Reading substitutions in an antibody Fv designed against a DsrE family protein

The target is a DsrE family protein from Bacteroidota, possibly one domain of it: MTYKAIIQLMSGDEAVIKSMASQISNLRTALDNNVEVELVCHGQSADFVVNAGNKWGDIIQKLLSMSVKIVACENMLKARNISAVQLYPGIKTVPAAIAELVIKQQEGWSYIKAGF

The starting Fv has a heavy chain (HC) and a light chain (LC): VH: QVQLVQSGAEVKKPGASVKVSCKASGYPSTYKLIHWVRQAPGQGLEWMGYIDFEDGYANYHQNFKDRVTMTRDTSISTAYMELSRLRSDDTAVYYCARSVSNKHVGSLMDPWGQGTTVTVSS VL: DIVMSQSPSSLSASVGDRVTITCKSSQSLYASGNKLNFLAWYQQKPGKSPKLLIYWASKRQSGVPDRFSGSGSGTDFTLTISSLQPEDFATYYCQQLYSGYTFGQGTKLEIK

The site combines target loops at N51 to K55 and Y88 to I91, helical residues such as Q61, L64, V85 and Q86, and a strand bearing K92. At the start, HC Y31 rests on target L64, HC L33 on target P89, and HC D55 and Y57 meet target K92, while the LC gathers around target A52 and G53. Numbering runs sequentially along each chain.

All structures and outcomes here are computed rather than measured, reflecting how a predictive model judges each interface. Each mutant is built on and compared with the template, the best design so far.

Is it true that HC D55E with LC S99D/G100D strengthens binding? No, predicted binding gets much weaker. In the template, HC D55 in CDR-H2 forms a salt bridge with target K92, and the CDR-L3 positions lie lightly against target V85. The mutant has no reliable placement on the target. Acidic side chains beside a valine may be costly, but no single substitution can be blamed.

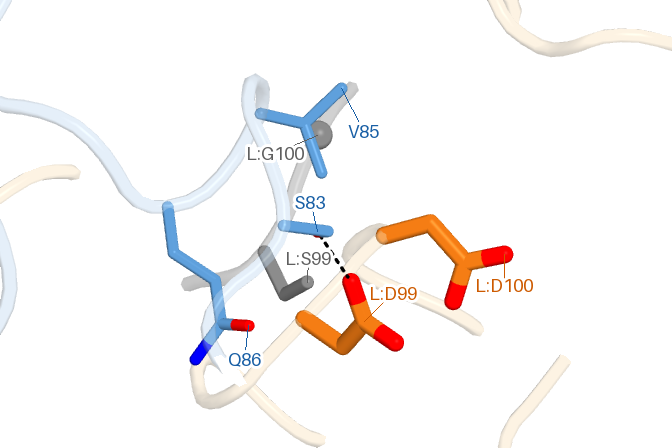
LC S99D/G100D is shown near target S83, V85 and Q86, with old side chains gray, new ones orange and target residues blue. These views use one predicted model apiece and draw its polar contacts as dashes; the text goes by what most predictions agree on, which may be fewer bonds.

How does HC S101A/N102T/K103D alter recognition of the target? Predicted recognition is about the same, and the template stays. These CDR-H3 residues originally only skim the surface around target Q61 and Y88. Afterwards HC T102 makes a backbone hydrogen bond to target Q61, but its neighbours remain marginal, which may be why little changes.

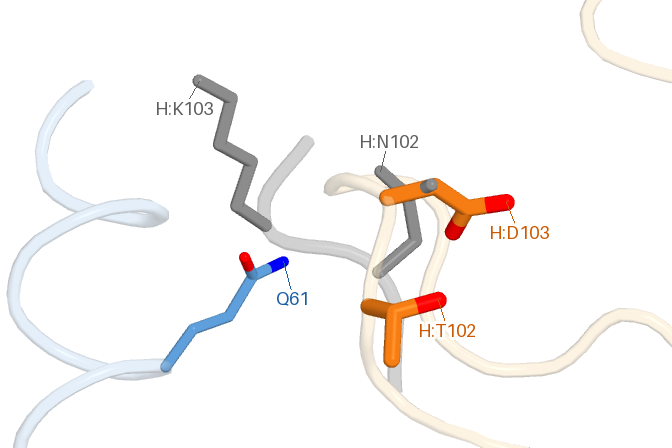
HC N102T/K103D is shown beside target Q61, with the old binder laid onto the new pose.

How is the favourability of binding affected by HC D55Y? It drops sharply in the prediction. Tyrosine replaces the charge that pairs with target K92 with a bulky neutral ring, and no dependable bound arrangement emerges. Either the lost salt bridge or the added size could be responsible.

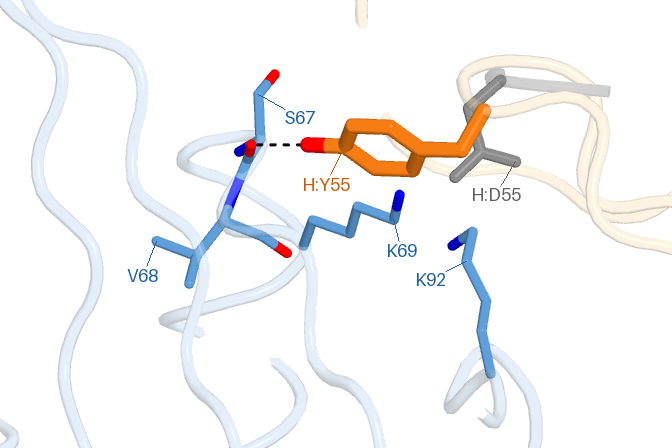
HC D55Y is shown with target S67, V68, K69 and K92.

Does HC G106E strengthen binding? No, modelled binding is far weaker. This CDR-H3 glycine grazes target N51 and P89, whereas the mutant cannot be placed with confidence. Glycine takes little room and permits unusual backbone angles, so glutamate may crowd the interface or distort the loop.

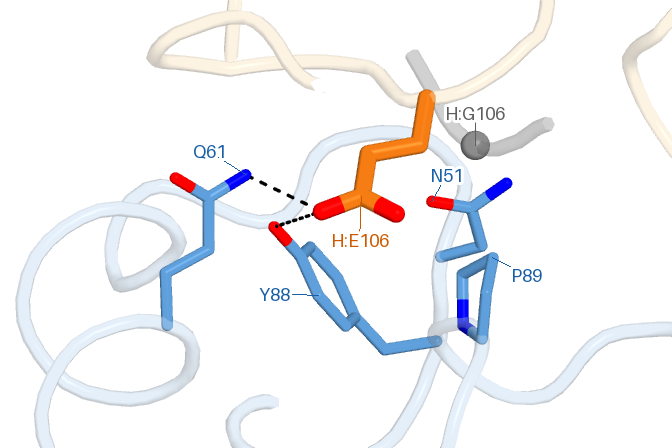
HC G106E is shown with target N51, Q61, Y88 and P89.

What does LC F38Y do to recognition? Predicted recognition improves greatly, and this mutant becomes the template. The CDR-L1 phenylalanine simply rests on target A52. Tyrosine keeps that contact, also lies against target N51, and hydrogen bonds to the backbone of target N51 and G53. A hydroxyl can both donate and accept, which probably suits this loop's exposed peptide groups.

The HC shifts too. HC L33 reaches target G90, HC Y50 bonds to that glycine's backbone, and HC N59 meets target A84, although HC Y31 loses its bond to the target P89 backbone.

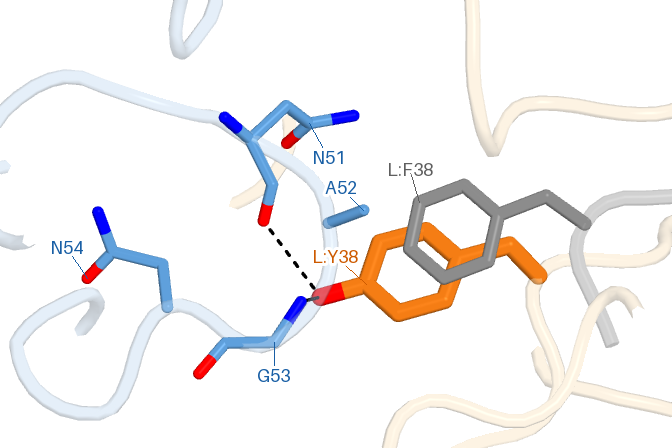
LC F38Y is shown with target N51, A52, G53 and N54.

How favourable is binding after HC A58T/H104Y with LC Y38F? It is computed to be far less favourable. Back as phenylalanine, LC position 38 loses its bonds to the target backbone and only brushes target N51, while HC L33 and Y50 let go of target G90. HC position 58 has no lasting contact either way, and HC position 104 stays peripheral. Given the previous mutant, the missing hydroxyl is the likeliest cause.

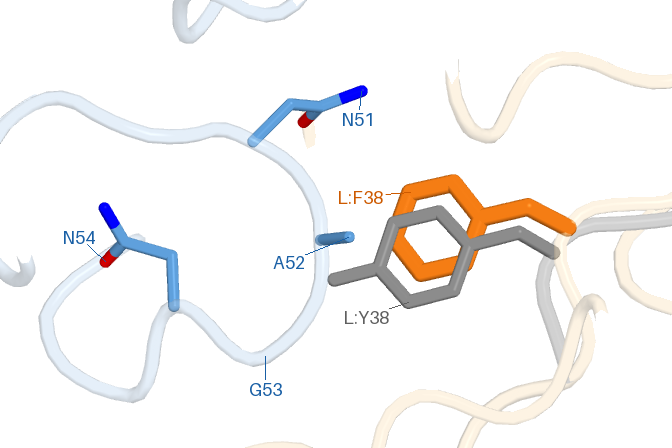
LC Y38F is shown with target N51, A52, G53 and N54.

Is it true that HC E54D with LC S99F/G100S tightens binding? No, predicted binding weakens greatly. HC E54 in CDR-H2 hydrogen bonds to target S67, which the shorter aspartate no longer holds. LC G100 shares a backbone-to-backbone hydrogen bond with target V85, and this disappears with serine. LC F99 does settle against target V85 and Q86, and LC Y98 gains a backbone bond to target N51, but these gains apparently fail to cover the losses.

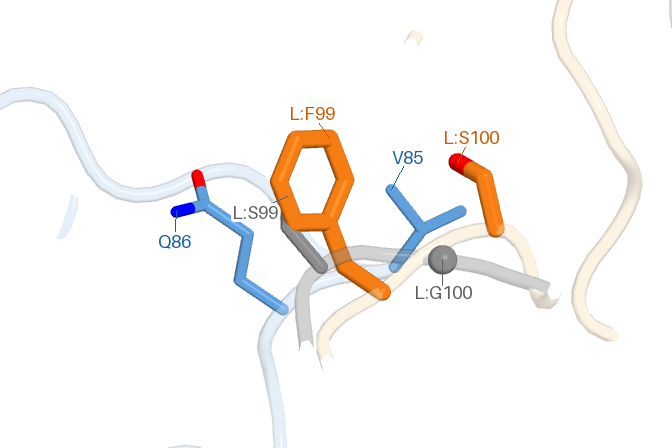
LC S99F/G100S is shown with target V85 and Q86.

How does LC A31Q change recognition? Modelled recognition becomes much worse. The small CDR-L1 alanine sits against target A52, and with glutamine there is no trustworthy pose. A longer, polar side chain plausibly does not fit where the two loops approach so closely.

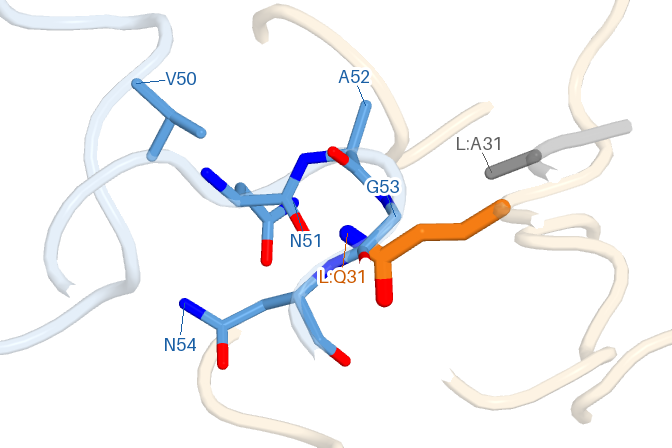
LC A31Q is shown near target V50 to N54, with the mutant laid onto the earlier design's pose.

What happens to the favourability of binding with HC S101Y? It is essentially unaffected in the prediction, so the template stays. Serine scarcely reaches target Q61, while tyrosine spreads over target Q61, L64 and G90. The contacts do not explain why this extra packing brings no benefit.

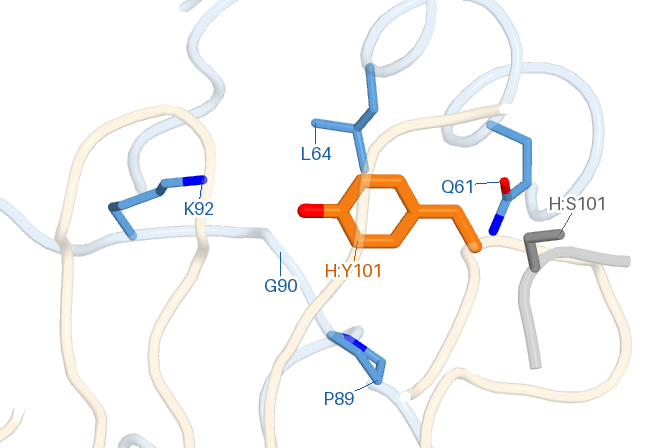
HC S101Y is shown with target Q61, L64, P89, G90 and K92, the old binder laid onto the new pose.

Does HC S99L strengthen binding? No, predicted binding is essentially unchanged, and serine is retained. At this position at the base of CDR-H3, neither side chain keeps a steady hold on the target.

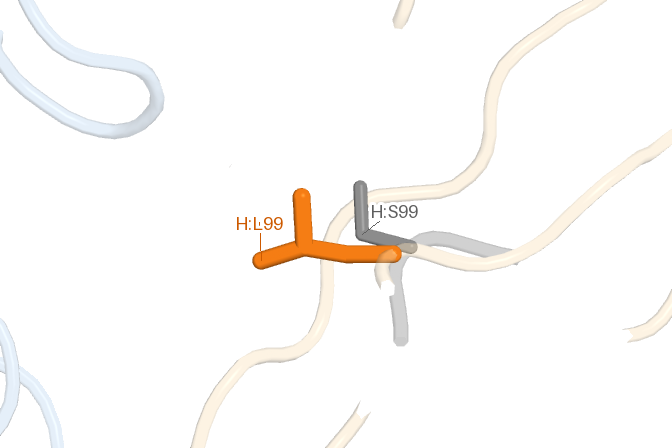
HC S99L is shown, with no target residue near enough to draw.

How does HC Y31R/D55E/Y57I alter recognition? Predicted recognition worsens greatly. The substituted positions keep their partners: HC R31 in CDR-H1 lies on target L64, HC E55 forms a salt bridge with target K92, and HC I57 touches the same lysine. The losses lie elsewhere, as HC D52 gives up its salt bridge to target K92 and HC L33 and Y50 leave target G90. Together, the new shapes may displace their neighbours.

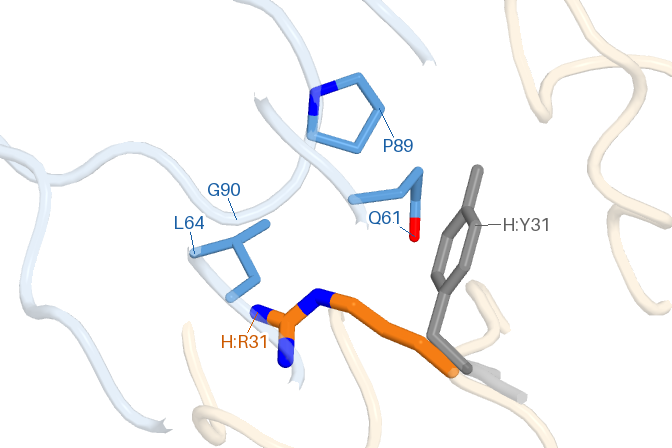
HC Y31R is shown with target Q61, L64, P89 and G90, the old binder laid onto the new pose.

How is the favourability of binding affected by HC P28T? It is computed to be about the same, and the template stands. Neither proline nor threonine at this CDR-H1 position engages the target consistently, and any change in loop stiffness seems to matter little.

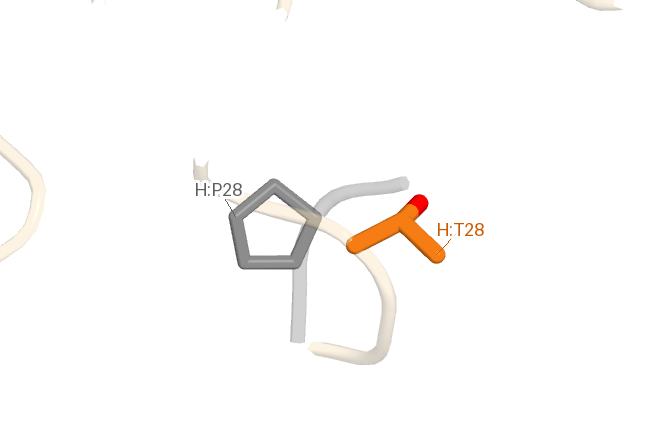
HC P28T is shown, with no target residue within drawing range.

Is it true that LC N34R strengthens binding? No, binding is expected to be much weaker. The CDR-L1 asparagine nestles against target G53 and N54 and hydrogen bonds to the latter's backbone. Arginine makes only glancing contact with target N54 and D58. Some contacts appear elsewhere, including a bond from LC Y98 to the target G53 backbone, but the HC loses its bonds to target G90 and S67. A short amide seems better matched to this loop than a long, charged side chain.

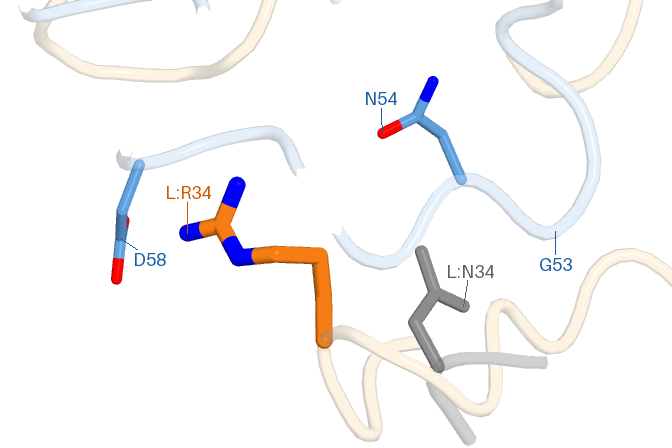
LC N34R is shown with target G53, N54 and D58.

What does HC V100L/S101Y/N102T do to recognition? Predicted recognition improves, and the mutant becomes the template. This stretch of CDR-H3 hardly meets the target beforehand. Now HC Y101 lies against target Q61, Y88 and P89 and hydrogen bonds to the proline's backbone, HC T102 makes a backbone bond to target Q61, and HC L100 remains without steady contact. Since HC S101Y alone is neutral, its neighbours may help orient the ring, though their shares cannot be separated.

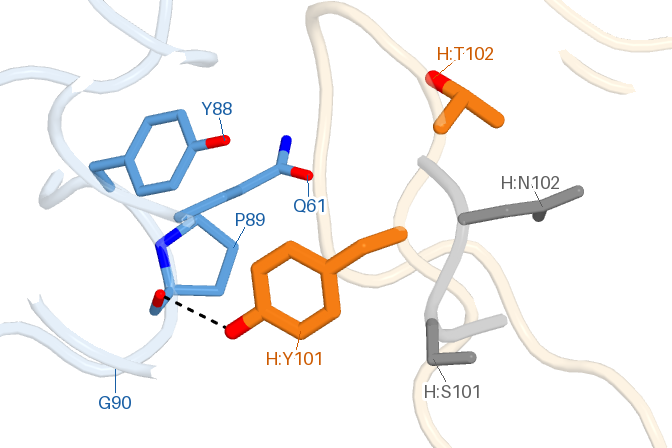
HC S101Y/N102T is shown with target Q61, Y88, P89 and G90, the old binder laid onto the new pose.

How is the favourability of binding affected by HC S99L on this template? It goes up in the prediction, and the substitution is kept. Where serine has no lasting contact, leucine presses on target P89, pairing a nonpolar side chain with the proline ring. HC Y50 also gains contact with that proline, while HC S107 leaves it and HC L33 leaves target G90. The same substitution is neutral on the earlier template, so the altered CDR-H3 probably brings the leucine within reach.

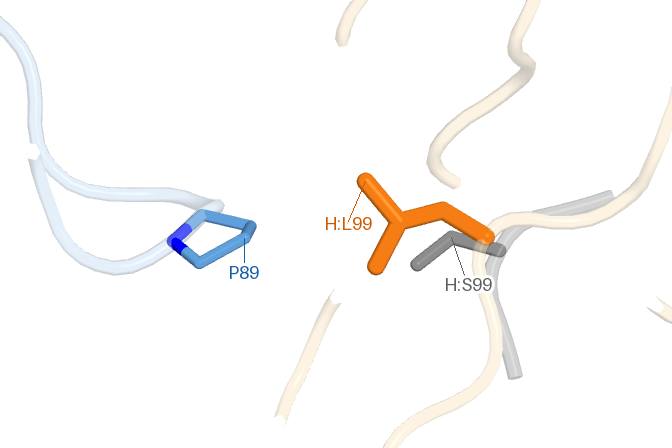
HC S99L is shown with target P89.

The best design of the series carries LC F38Y and HC S99L/V100L/S101Y/N102T. It has a confidently modelled interface and is predicted to bind far better than the start. Its sequence is: VH: QVQLVQSGAEVKKPGASVKVSCKASGYPSTYKLIHWVRQAPGQGLEWMGYIDFEDGYANYHQNFKDRVTMTRDTSISTAYMELSRLRSDDTAVYYCARLLYTKHVGSLMDPWGQGTTVTVSS VL: DIVMSQSPSSLSASVGDRVTITCKSSQSLYASGNKLNYLAWYQQKPGKSPKLLIYWASKRQSGVPDRFSGSGSGTDFTLTISSLQPEDFATYYCQQLYSGYTFGQGTKLEIK

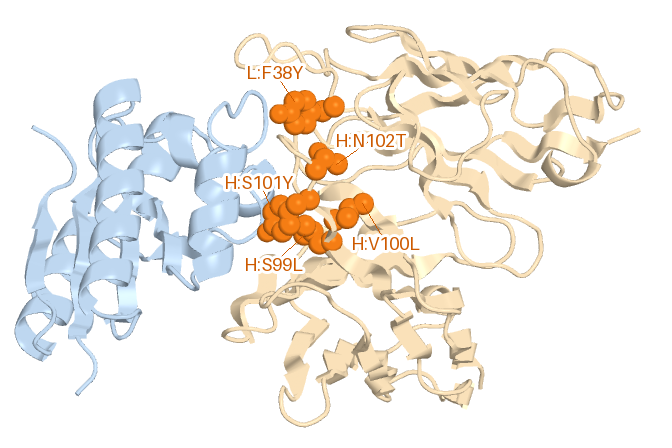
The whole final complex is shown with the target pale blue, the binder pale orange and side chains that differ from the start as orange spheres.

What, then, does this target want from a binder? Along the target loop from N51 to N54, the predictions favour close packing and hydrogen bonds to the backbone: tyrosine at LC 38, the short amide of LC N34, and a small residue at LC 31. Around target P89 and Q61, they favour nonpolar and aromatic side chains, namely HC L33, Y50, L99 and Y101, with the last two paying off in a loop that also carries HC L100 and T102.

They also favour keeping the acidic CDR-H2, where HC D52 and D55 pair with target K92, HC Y57 lies alongside it, and HC E54 reaches target S67. They disfavour long or bulky replacements at LC 31, LC 34, HC 55 and HC 106. Less certainly, since those substitutions come only in combination, they disfavour replacing the small LC S99 and G100 beside target V85 and Q86.